User: The target is the Xcc1710-like domain-containing protein from Piscirickettsia.

Target sequence: MQFSRDIIEQKFFIRSFENNTFKINDQSYETSLLVSHDSLTPWQKTQLSELTEEDFKTLSALEVEVILLGTGAKQHFLPFHQQKILLMKGIGIEAMSTHAACKTYNILVAEGRKVAALLLMQ

Starting minibinder: MSKKEKVRLIFLYLKVKILKLLQKGKSNKKSKEKMKKKFLSLFKKYPDFFFKEDFEDFKELFQ

Backbone model:
Amino acid sequence: MQFSRDIIEQKFFIRSFENNTFKINDQSYETSLLVSHDSLTPWQKTQLSELTEEDFKTLSALEVEVILLGTGAKQHFLPFHQQKILLMKGIGIEAMSTHAACKTYNILVAEGRKVAALLLMQ
Amino acid sequence: MSKKEKVRLIFLYLKVKILKLLQKGKSNKKSKEKMKKKFLSLFKKYPDFFFKEDFEDFKELFQ
């Protein structure tokens, strides 16, 4: 990070996802992550099948328009009943491969959209 | 962003919009039918961008 006269707000961007490693800005992470432009949190679960109602309740408290759900190397689908909790709070959720989620996340953050990505290392 | 990714994001936002409409308890048949037509238009214009699961989501929304 380079200092200037004013402190510049730094957004989280996913620079790469290779060899089970996320590179976000200047740091490397080898776990599943929940990321937004101003928040980066380790996520302890790696598989879609491990997500519980409590996890979706936690996600529903995020102040975002959309959650991108990276489901690992291949896209898996989220049943509607799990989506509904988020949809009722005005939050869309879209499942895709984790690689696709990283790319889509960066684009939406760069556009100034309120997005979070739950990136599973399945 | 690819064309497929853009279209799927539109679909996602439509799902959010229709559920909010239903949740407010508005029995506006005209607005609901307009929303249904928007989904059907996407499916018709971009059939290769959607999966069986997407049509099941649509059915759940308009049951």
């Amino acid at each position: 990070m380079q200092f200037s006269r004013d402190i510049i707000e730094q957004k989280f961007f996913i620079r790469s996802f290779e060899n089970n490693t996320f590179k976000i800005n200047d740091q490397s992470y080898e776990t599943s992550l929940l990321v937004s432009h101003d928040s980066l949190t380790p996520w302890q679960k790696t598989q879609l099948s491990e997500l519980t109602e409590e996890d979706f309740k936690t996600l529903s408290a995020l102040e975002v328009e959309v959650i991108l759900l990276g489901t690992g190397a291949k896209q898996h689908f989220l049943p509607f009943h799990q989506q509904k909790i988020l949809l009722m709070k005005g939050i869309g959720i879209e499942a895709m491969s984790t690689h696709a989620a990283c790319k889509t996340y960066n684009i939406l953050v760069a556009e100034g959209r309120k997005v979070a990505a739950l990136l599973l290392m399945q | 962003m690819s064309k497929k990714e853009k279209v799927r994001l539109i679909f996602l936002y439509l799902k959010v919009k229709i559920l909010k409409l239903l949740q407010k308890g508005k029995s506006n048949k005209k607005s609901k039918e307009k929303m249904k037509k928007k989904f059907l238009s996407l499916f018709k214009k971009y059939p290769d961008f959607f999966f069986k699961e997407d049509f099941e989501d649509f059915k759940e929304l308009f049951q």

All structures here are modeled, and the effects on binding are estimates that no experiment has tested.

Does the binder edit Arg8→Gly make this a better or a worse binder?

Advisor: A far worse binder, by prediction. Arg8, in the binder's first helix, forms a salt bridge with Glu94 on a target strand. Glycine removes that charge pair and tends to loosen helices, and either effect may explain why the variant has no reliable placement on the target. The starting design remains the reference, meaning the best design so far.

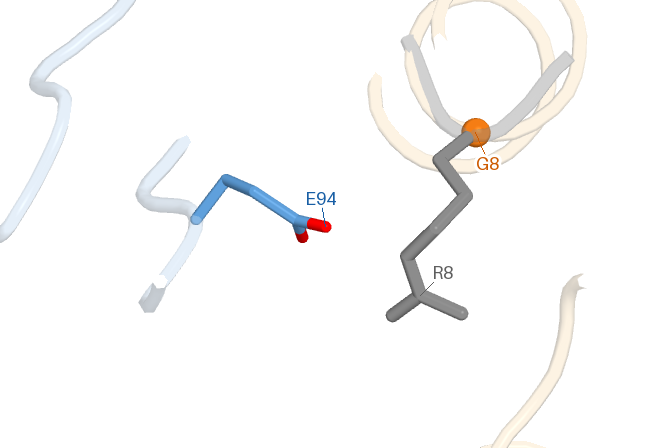
Arg8→Gly overlaid on the earlier pose, with the old side chain in gray, the new residue in orange and target Glu94 in blue. Dashes in these pictures mark polar contacts in a single prediction; the text follows the consensus of the predictions, so the two can differ.

User: What's the likely effect of Glu60→Asp?

Advisor: Likely a loss in binding, so Glu60 stays. From the binder's third helix, it rests against target Phe80, whereas the aspartate variant's position is uncertain. Aspartate keeps the charge but is one methylene shorter and less suited to a helix, so reach or helix stability may be the issue.

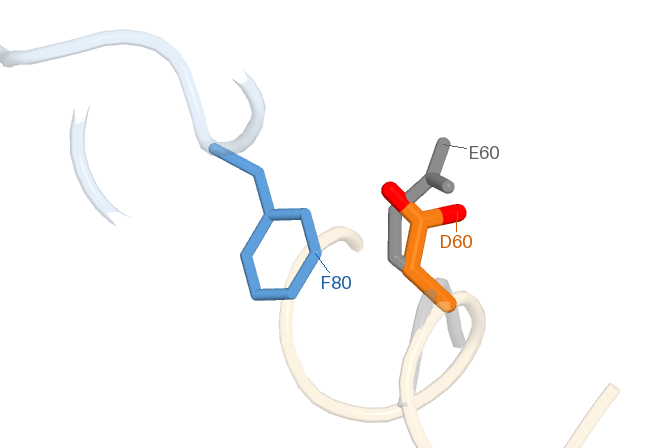
Glu60→Asp overlaid on the earlier pose, beside target Phe80.

User: Should Leu12→Phe go into the affinity-maturation round?

Advisor: No; it is predicted to undermine binding. Leu12, in the binder's first helix, lies against target strand residues Val66, Gly92 and Ile93. With phenylalanine, no convincing bound arrangement emerges, perhaps because the larger, rigid ring cannot fit so close to the strands.

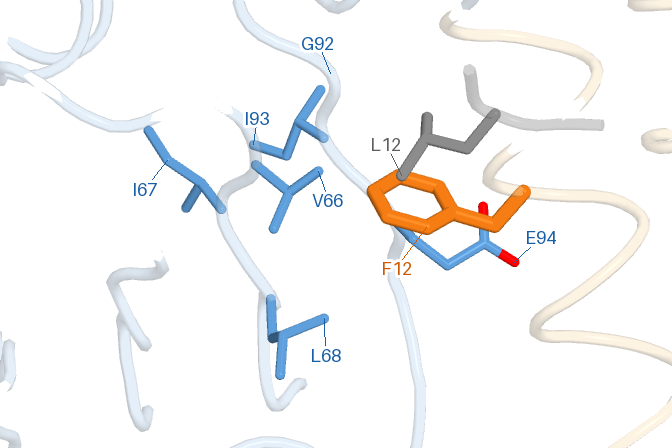
Leu12→Phe with target Val66, Gly92, Ile93, Glu94 and their neighbors.

User: Does Arg8→Lys leave binding intact?

Advisor: No, it is expected to impair binding, and Arg8 is kept. Lysine is still positive, but the modeled complex becomes too uncertain to show a replacement for the salt bridge to target Glu94. Charge alone seems insufficient: arginine reaches farther, and its flat guanidinium group can meet both oxygens of a carboxylate.

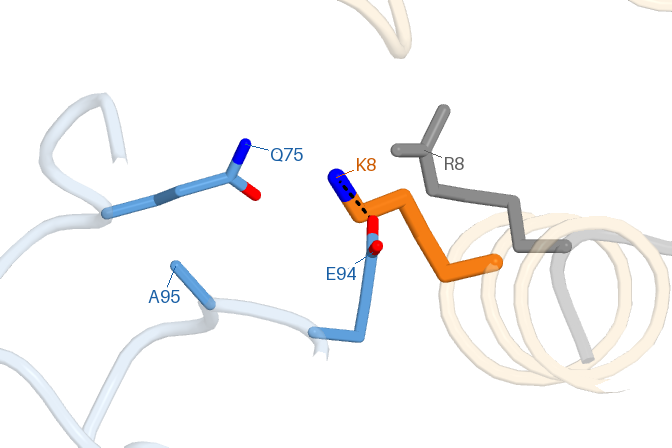
Arg8→Lys with target Gln75, Glu94 and Ala95.

User: Would one anticipate the Leu12→Asn variant binding less well than the reference?

Advisor: No; one would anticipate much better binding. Leucine only rests against target Val66, Gly92 and Ile93. Asparagine keeps the Gly92 contact and hydrogen-bonds to Glu94 and the backbone of Ile93. This suggests that the strand offers polar groups that a small amide can satisfy and a hydrocarbon cannot.

Elsewhere, binder Arg8 gains packing against target Glu94, and binder Phe51 against target Gln75, while binder Tyr13 loses its contact with target Val66 and its hydrogen bond to target Arg113. This variant becomes the reference.

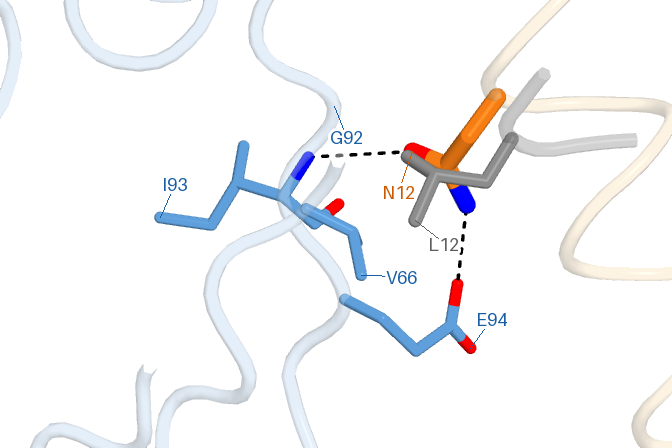
Leu12→Asn with target Val66, Gly92, Ile93 and Glu94.

User: How should the Gln23→Leu variant rank against the reference?

Advisor: Far below it in predicted binding, so Gln23 stays. Both side chains touch target Met88 from the binder's first helix. Binder Met1 gains a backbone hydrogen bond to target Glu111, but binder Asn12 loses its bond to the target's Ile93 backbone. That loss may contribute, although the contacts at the edited position do not explain the drop.

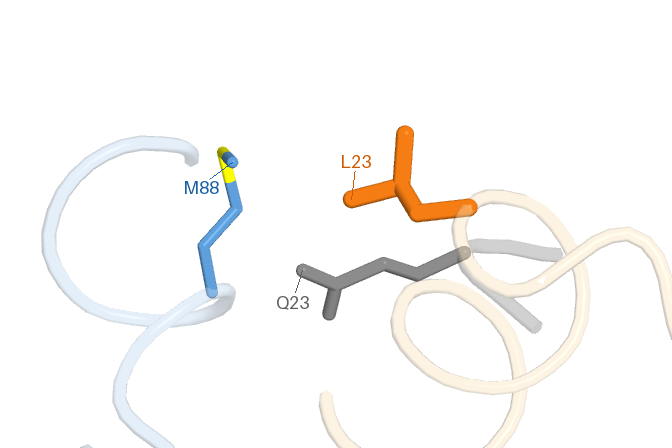
Gln23→Leu beside target Met88.

User: Could you assess whether Arg8→Tyr gives a better or a worse binder?

Advisor: A much worse one is predicted, and the edit is dropped. Arginine both lies against target Glu94 and pairs with its charge, while the tyrosine variant cannot be placed with confidence. As with glycine and lysine, the likely problem is the missing guanidinium group, for which a neutral aromatic ring is a poor substitute.

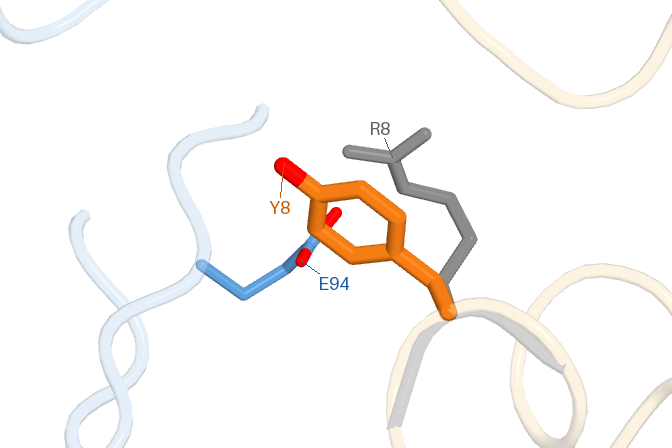
Arg8→Tyr overlaid on the earlier pose, beside target Glu94.

User: What is Leu61→Tyr likely to do?

Advisor: It likely causes a large loss in binding, so Leu61 is retained. This leucine in the binder's third helix makes a hydrophobic contact with target Phe80. Tyrosine could in principle pair with that ring, but the variant has no dependable binding geometry. Its bulk or its hydroxyl may be hard to accommodate.

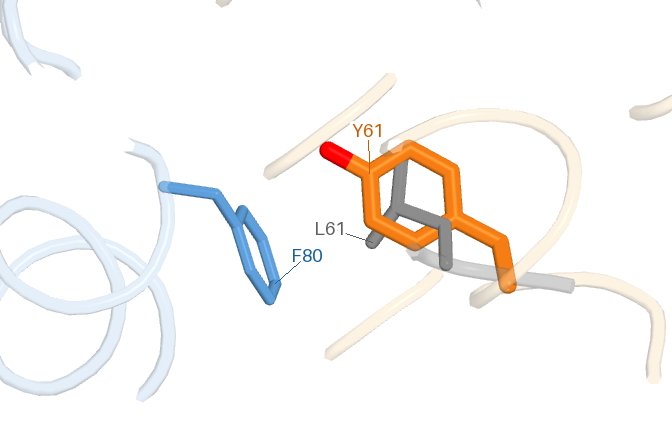
Leu61→Tyr beside target Phe80.

User: Should Glu5→Leu be carried forward?

Advisor: Yes; it is predicted to boost binding greatly. Glu5, early in the binder's first helix, hydrogen-bonds to target Thr104. Leucine trades that bond for packing against Thr104 and Leu108 on a target helix, and binder Met1 gains packing against target Glu111. The threonine methyl group and nearby leucine plausibly make this patch better suited to a hydrocarbon than to a charge. The reference now carries both Leu5 and Asn12.

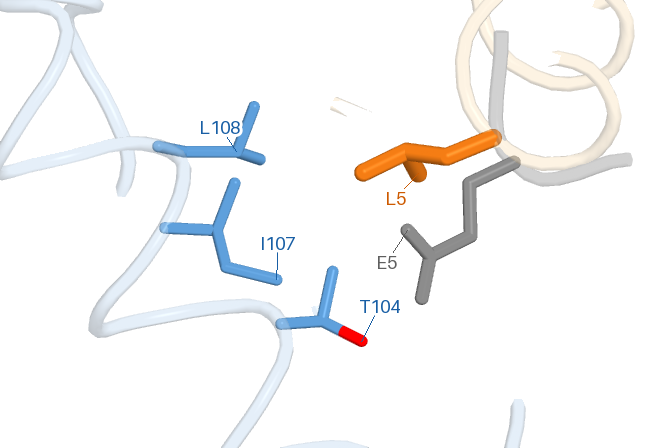
Glu5→Leu with target Thr104, Ile107 and Leu108.

User: Is binding preserved with Asn12→Trp?

Advisor: No, modeled binding is severely impaired, so Asn12 stays. Tryptophan touches target Glu65, Val66 and Gly92 but gives up the hydrogen bonds to Ile93 and Glu94. Binder Met1 also loses contact with target Leu108, and binder Leu9 with target Val66. Together with the phenylalanine result, this suggests that a large ring here disturbs how the helix sits.

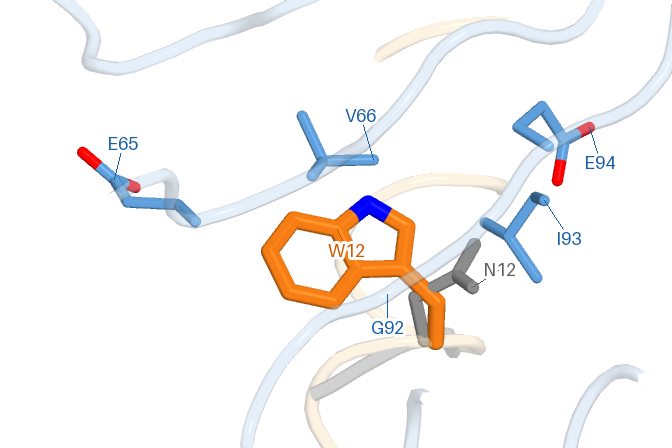
Asn12→Trp with target Glu65, Val66, Gly92, Ile93 and Glu94.

User: Would one expect weaker binding from the Lys26→Glu variant than from the reference?

Advisor: No, comparable binding is anticipated. Position 26 lies in a binder loop, and neither residue makes a lasting contact with the target, which probably explains why even a charge reversal matters so little. The reference keeps Lys26.

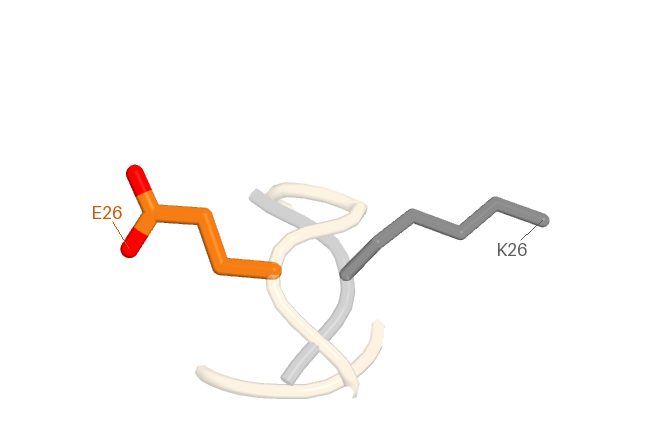
Lys26→Glu, with no target residue near enough to be drawn.

User: Where does the Gln23→Asn variant stand relative to the reference?

Advisor: Level with it in predicted binding, so Gln23 remains. The shorter asparagine still reaches target Met88. Leucine also touches that residue yet fares much worse, so the polar amide may matter more here than exact length, though no hydrogen bond from this position to the target accounts for that.

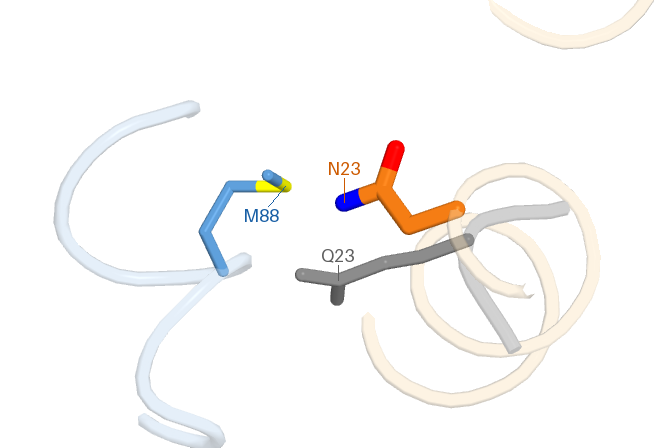
Gln23→Asn beside target Met88.

User: Is the binder better or worse with Leu19→Met?

Advisor: Neither; its computed binding stays comparable. Leu19, in the binder's first helix, sits against target helix residues Lys84, Leu87 and Met88. Methionine keeps the latter two and exchanges Lys84 for Phe80, while binder Val16 picks up target Ile91. This largely hydrophobic surface seems to accept either nonpolar side chain. The reference keeps Leu19.

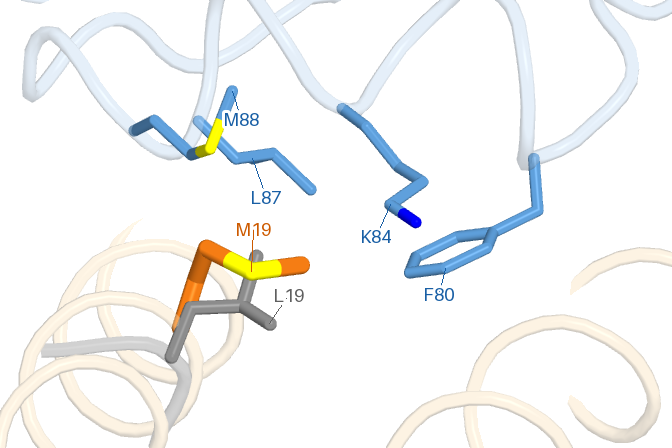
Leu19→Met with target Phe80, Lys84, Leu87 and Met88.

User: What's the likely effect of Phe51→Ala?

Advisor: Likely no real change in binding. From a binder loop, Phe51 touches Gln75 and Phe77 in a target loop. Alanine retains only the Phe77 contact, which suggests that the ring and its contact with Gln75 add little. The edit is not adopted.

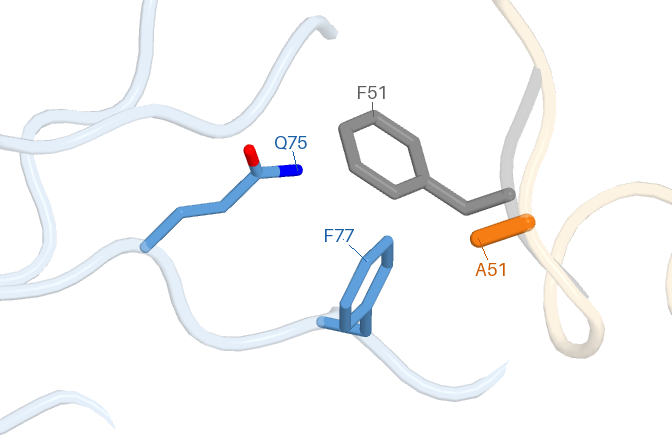
Phe51→Ala with target Gln75 and Phe77.

User: Does Glu60→Lys belong in the affinity-maturation round?

Advisor: It is optional; predicted binding seems unaffected, and the reference keeps Glu60. Lysine lies against target Phe80 as glutamate does, despite the opposite charge. Given the loss with aspartate in the starting design, the useful feature may be a long, helix-friendly side chain whose methylene groups can reach the ring.

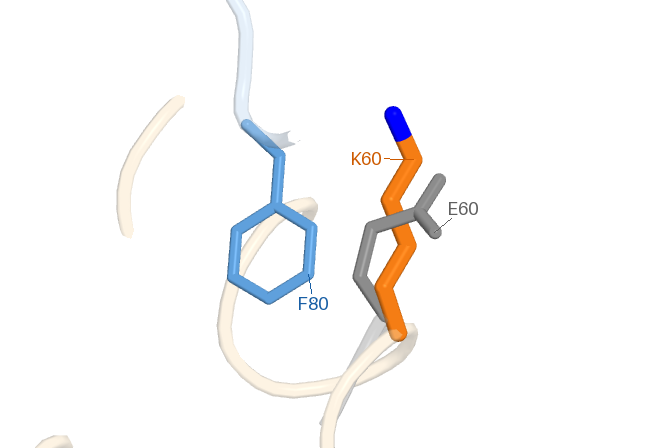
Glu60→Lys beside target Phe80.

User: Does Phe51→Gln leave binding intact?

Advisor: Yes, it is predicted to be essentially untouched. Like alanine, glutamine keeps the contact with target Phe77 and loses the one with Gln75. This binder position appears to tolerate small, polar and aromatic residues alike. The reference is unchanged.

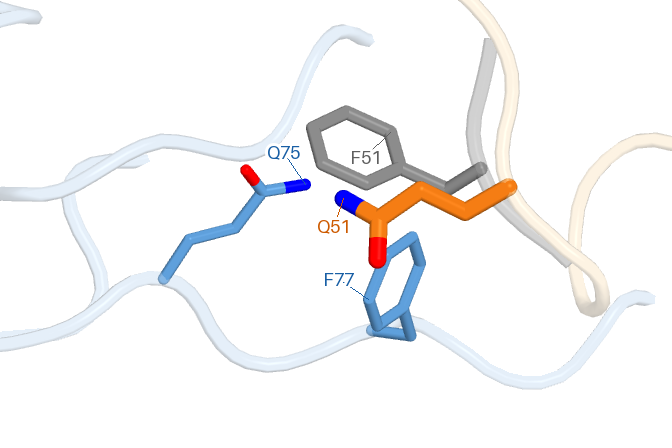
Phe51→Gln with target Gln75 and Phe77.

User: Would one anticipate the Met1→Ser variant binding less well than the reference?

Advisor: No, similar binding is expected, and Met1 stays. At the binder's N-terminus, methionine touches target Leu108 and Glu111, and its backbone hydrogen-bonds to Glu111. Serine has no persistent target contact, so those interactions appear dispensable, perhaps because chain ends tend to be mobile.

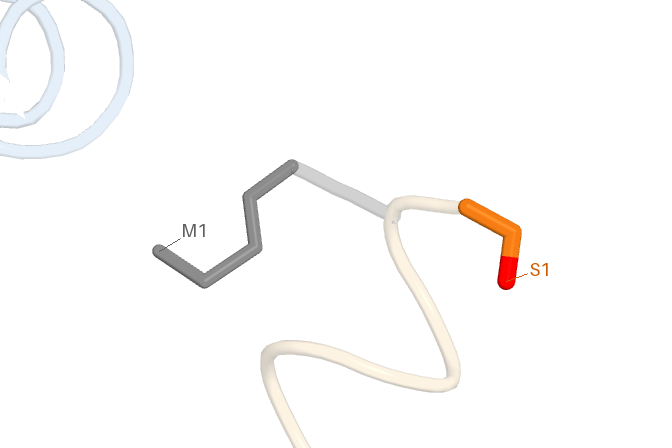
Met1→Ser with the old binder overlaid on the new pose and no target residue near enough to be drawn.

User: Which design is best overall?

Advisor: The one carrying Glu5→Leu and Leu12→Asn. It is predicted to bind far better than the starting design, and its interface is modeled with confidence.

Final sequence: MSKKLKVRLIFNYLKVKILKLLQKGKSNKKSKEKMKKKFLSLFKKYPDFFFKEDFEDFKELFQ

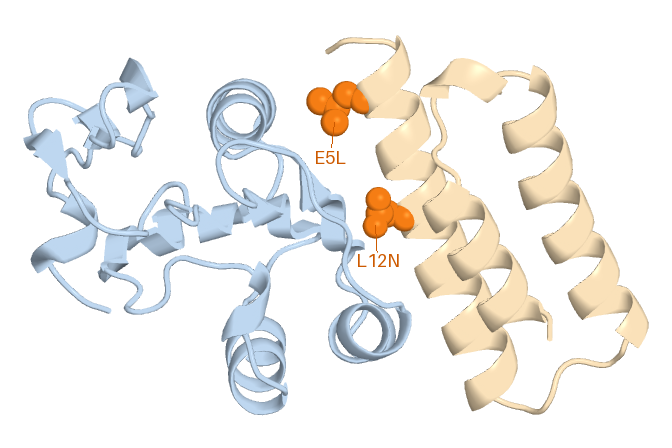
The whole final complex, with the target in pale blue, the binder in pale orange and the side chains from Glu5→Leu and Leu12→Asn as orange spheres.

User: What does this target want from a binder?

Advisor: The predictions favor a first helix whose chemistry matches each patch it crosses. At the target strand bearing Gly92, Ile93 and Glu94, they favor specific polar partners: binder Arg8 for the salt bridge and the small amide of Asn12 for hydrogen bonds. At target Thr104 and Leu108, they favor a nonpolar residue, binder Leu5. Near target Leu87 and Met88, leucine or methionine suits binder position 19, and an amide suits position 23.

Against target Phe80, the favored residues in the binder's third helix are leucine at 61 and a long side chain of either charge at 60. Binder Leu9, Lys15, Val16, Glu53 and Asp57 also contact the target, but no variant tests their importance. Binder positions 1, 26 and 51 tolerate the edits tried.

For predicted binding, the changes to avoid in the binder are replacing Arg8, even with lysine, placing aromatic rings at 12 or tyrosine at 61, shortening Glu60 to aspartate, and putting leucine at 23.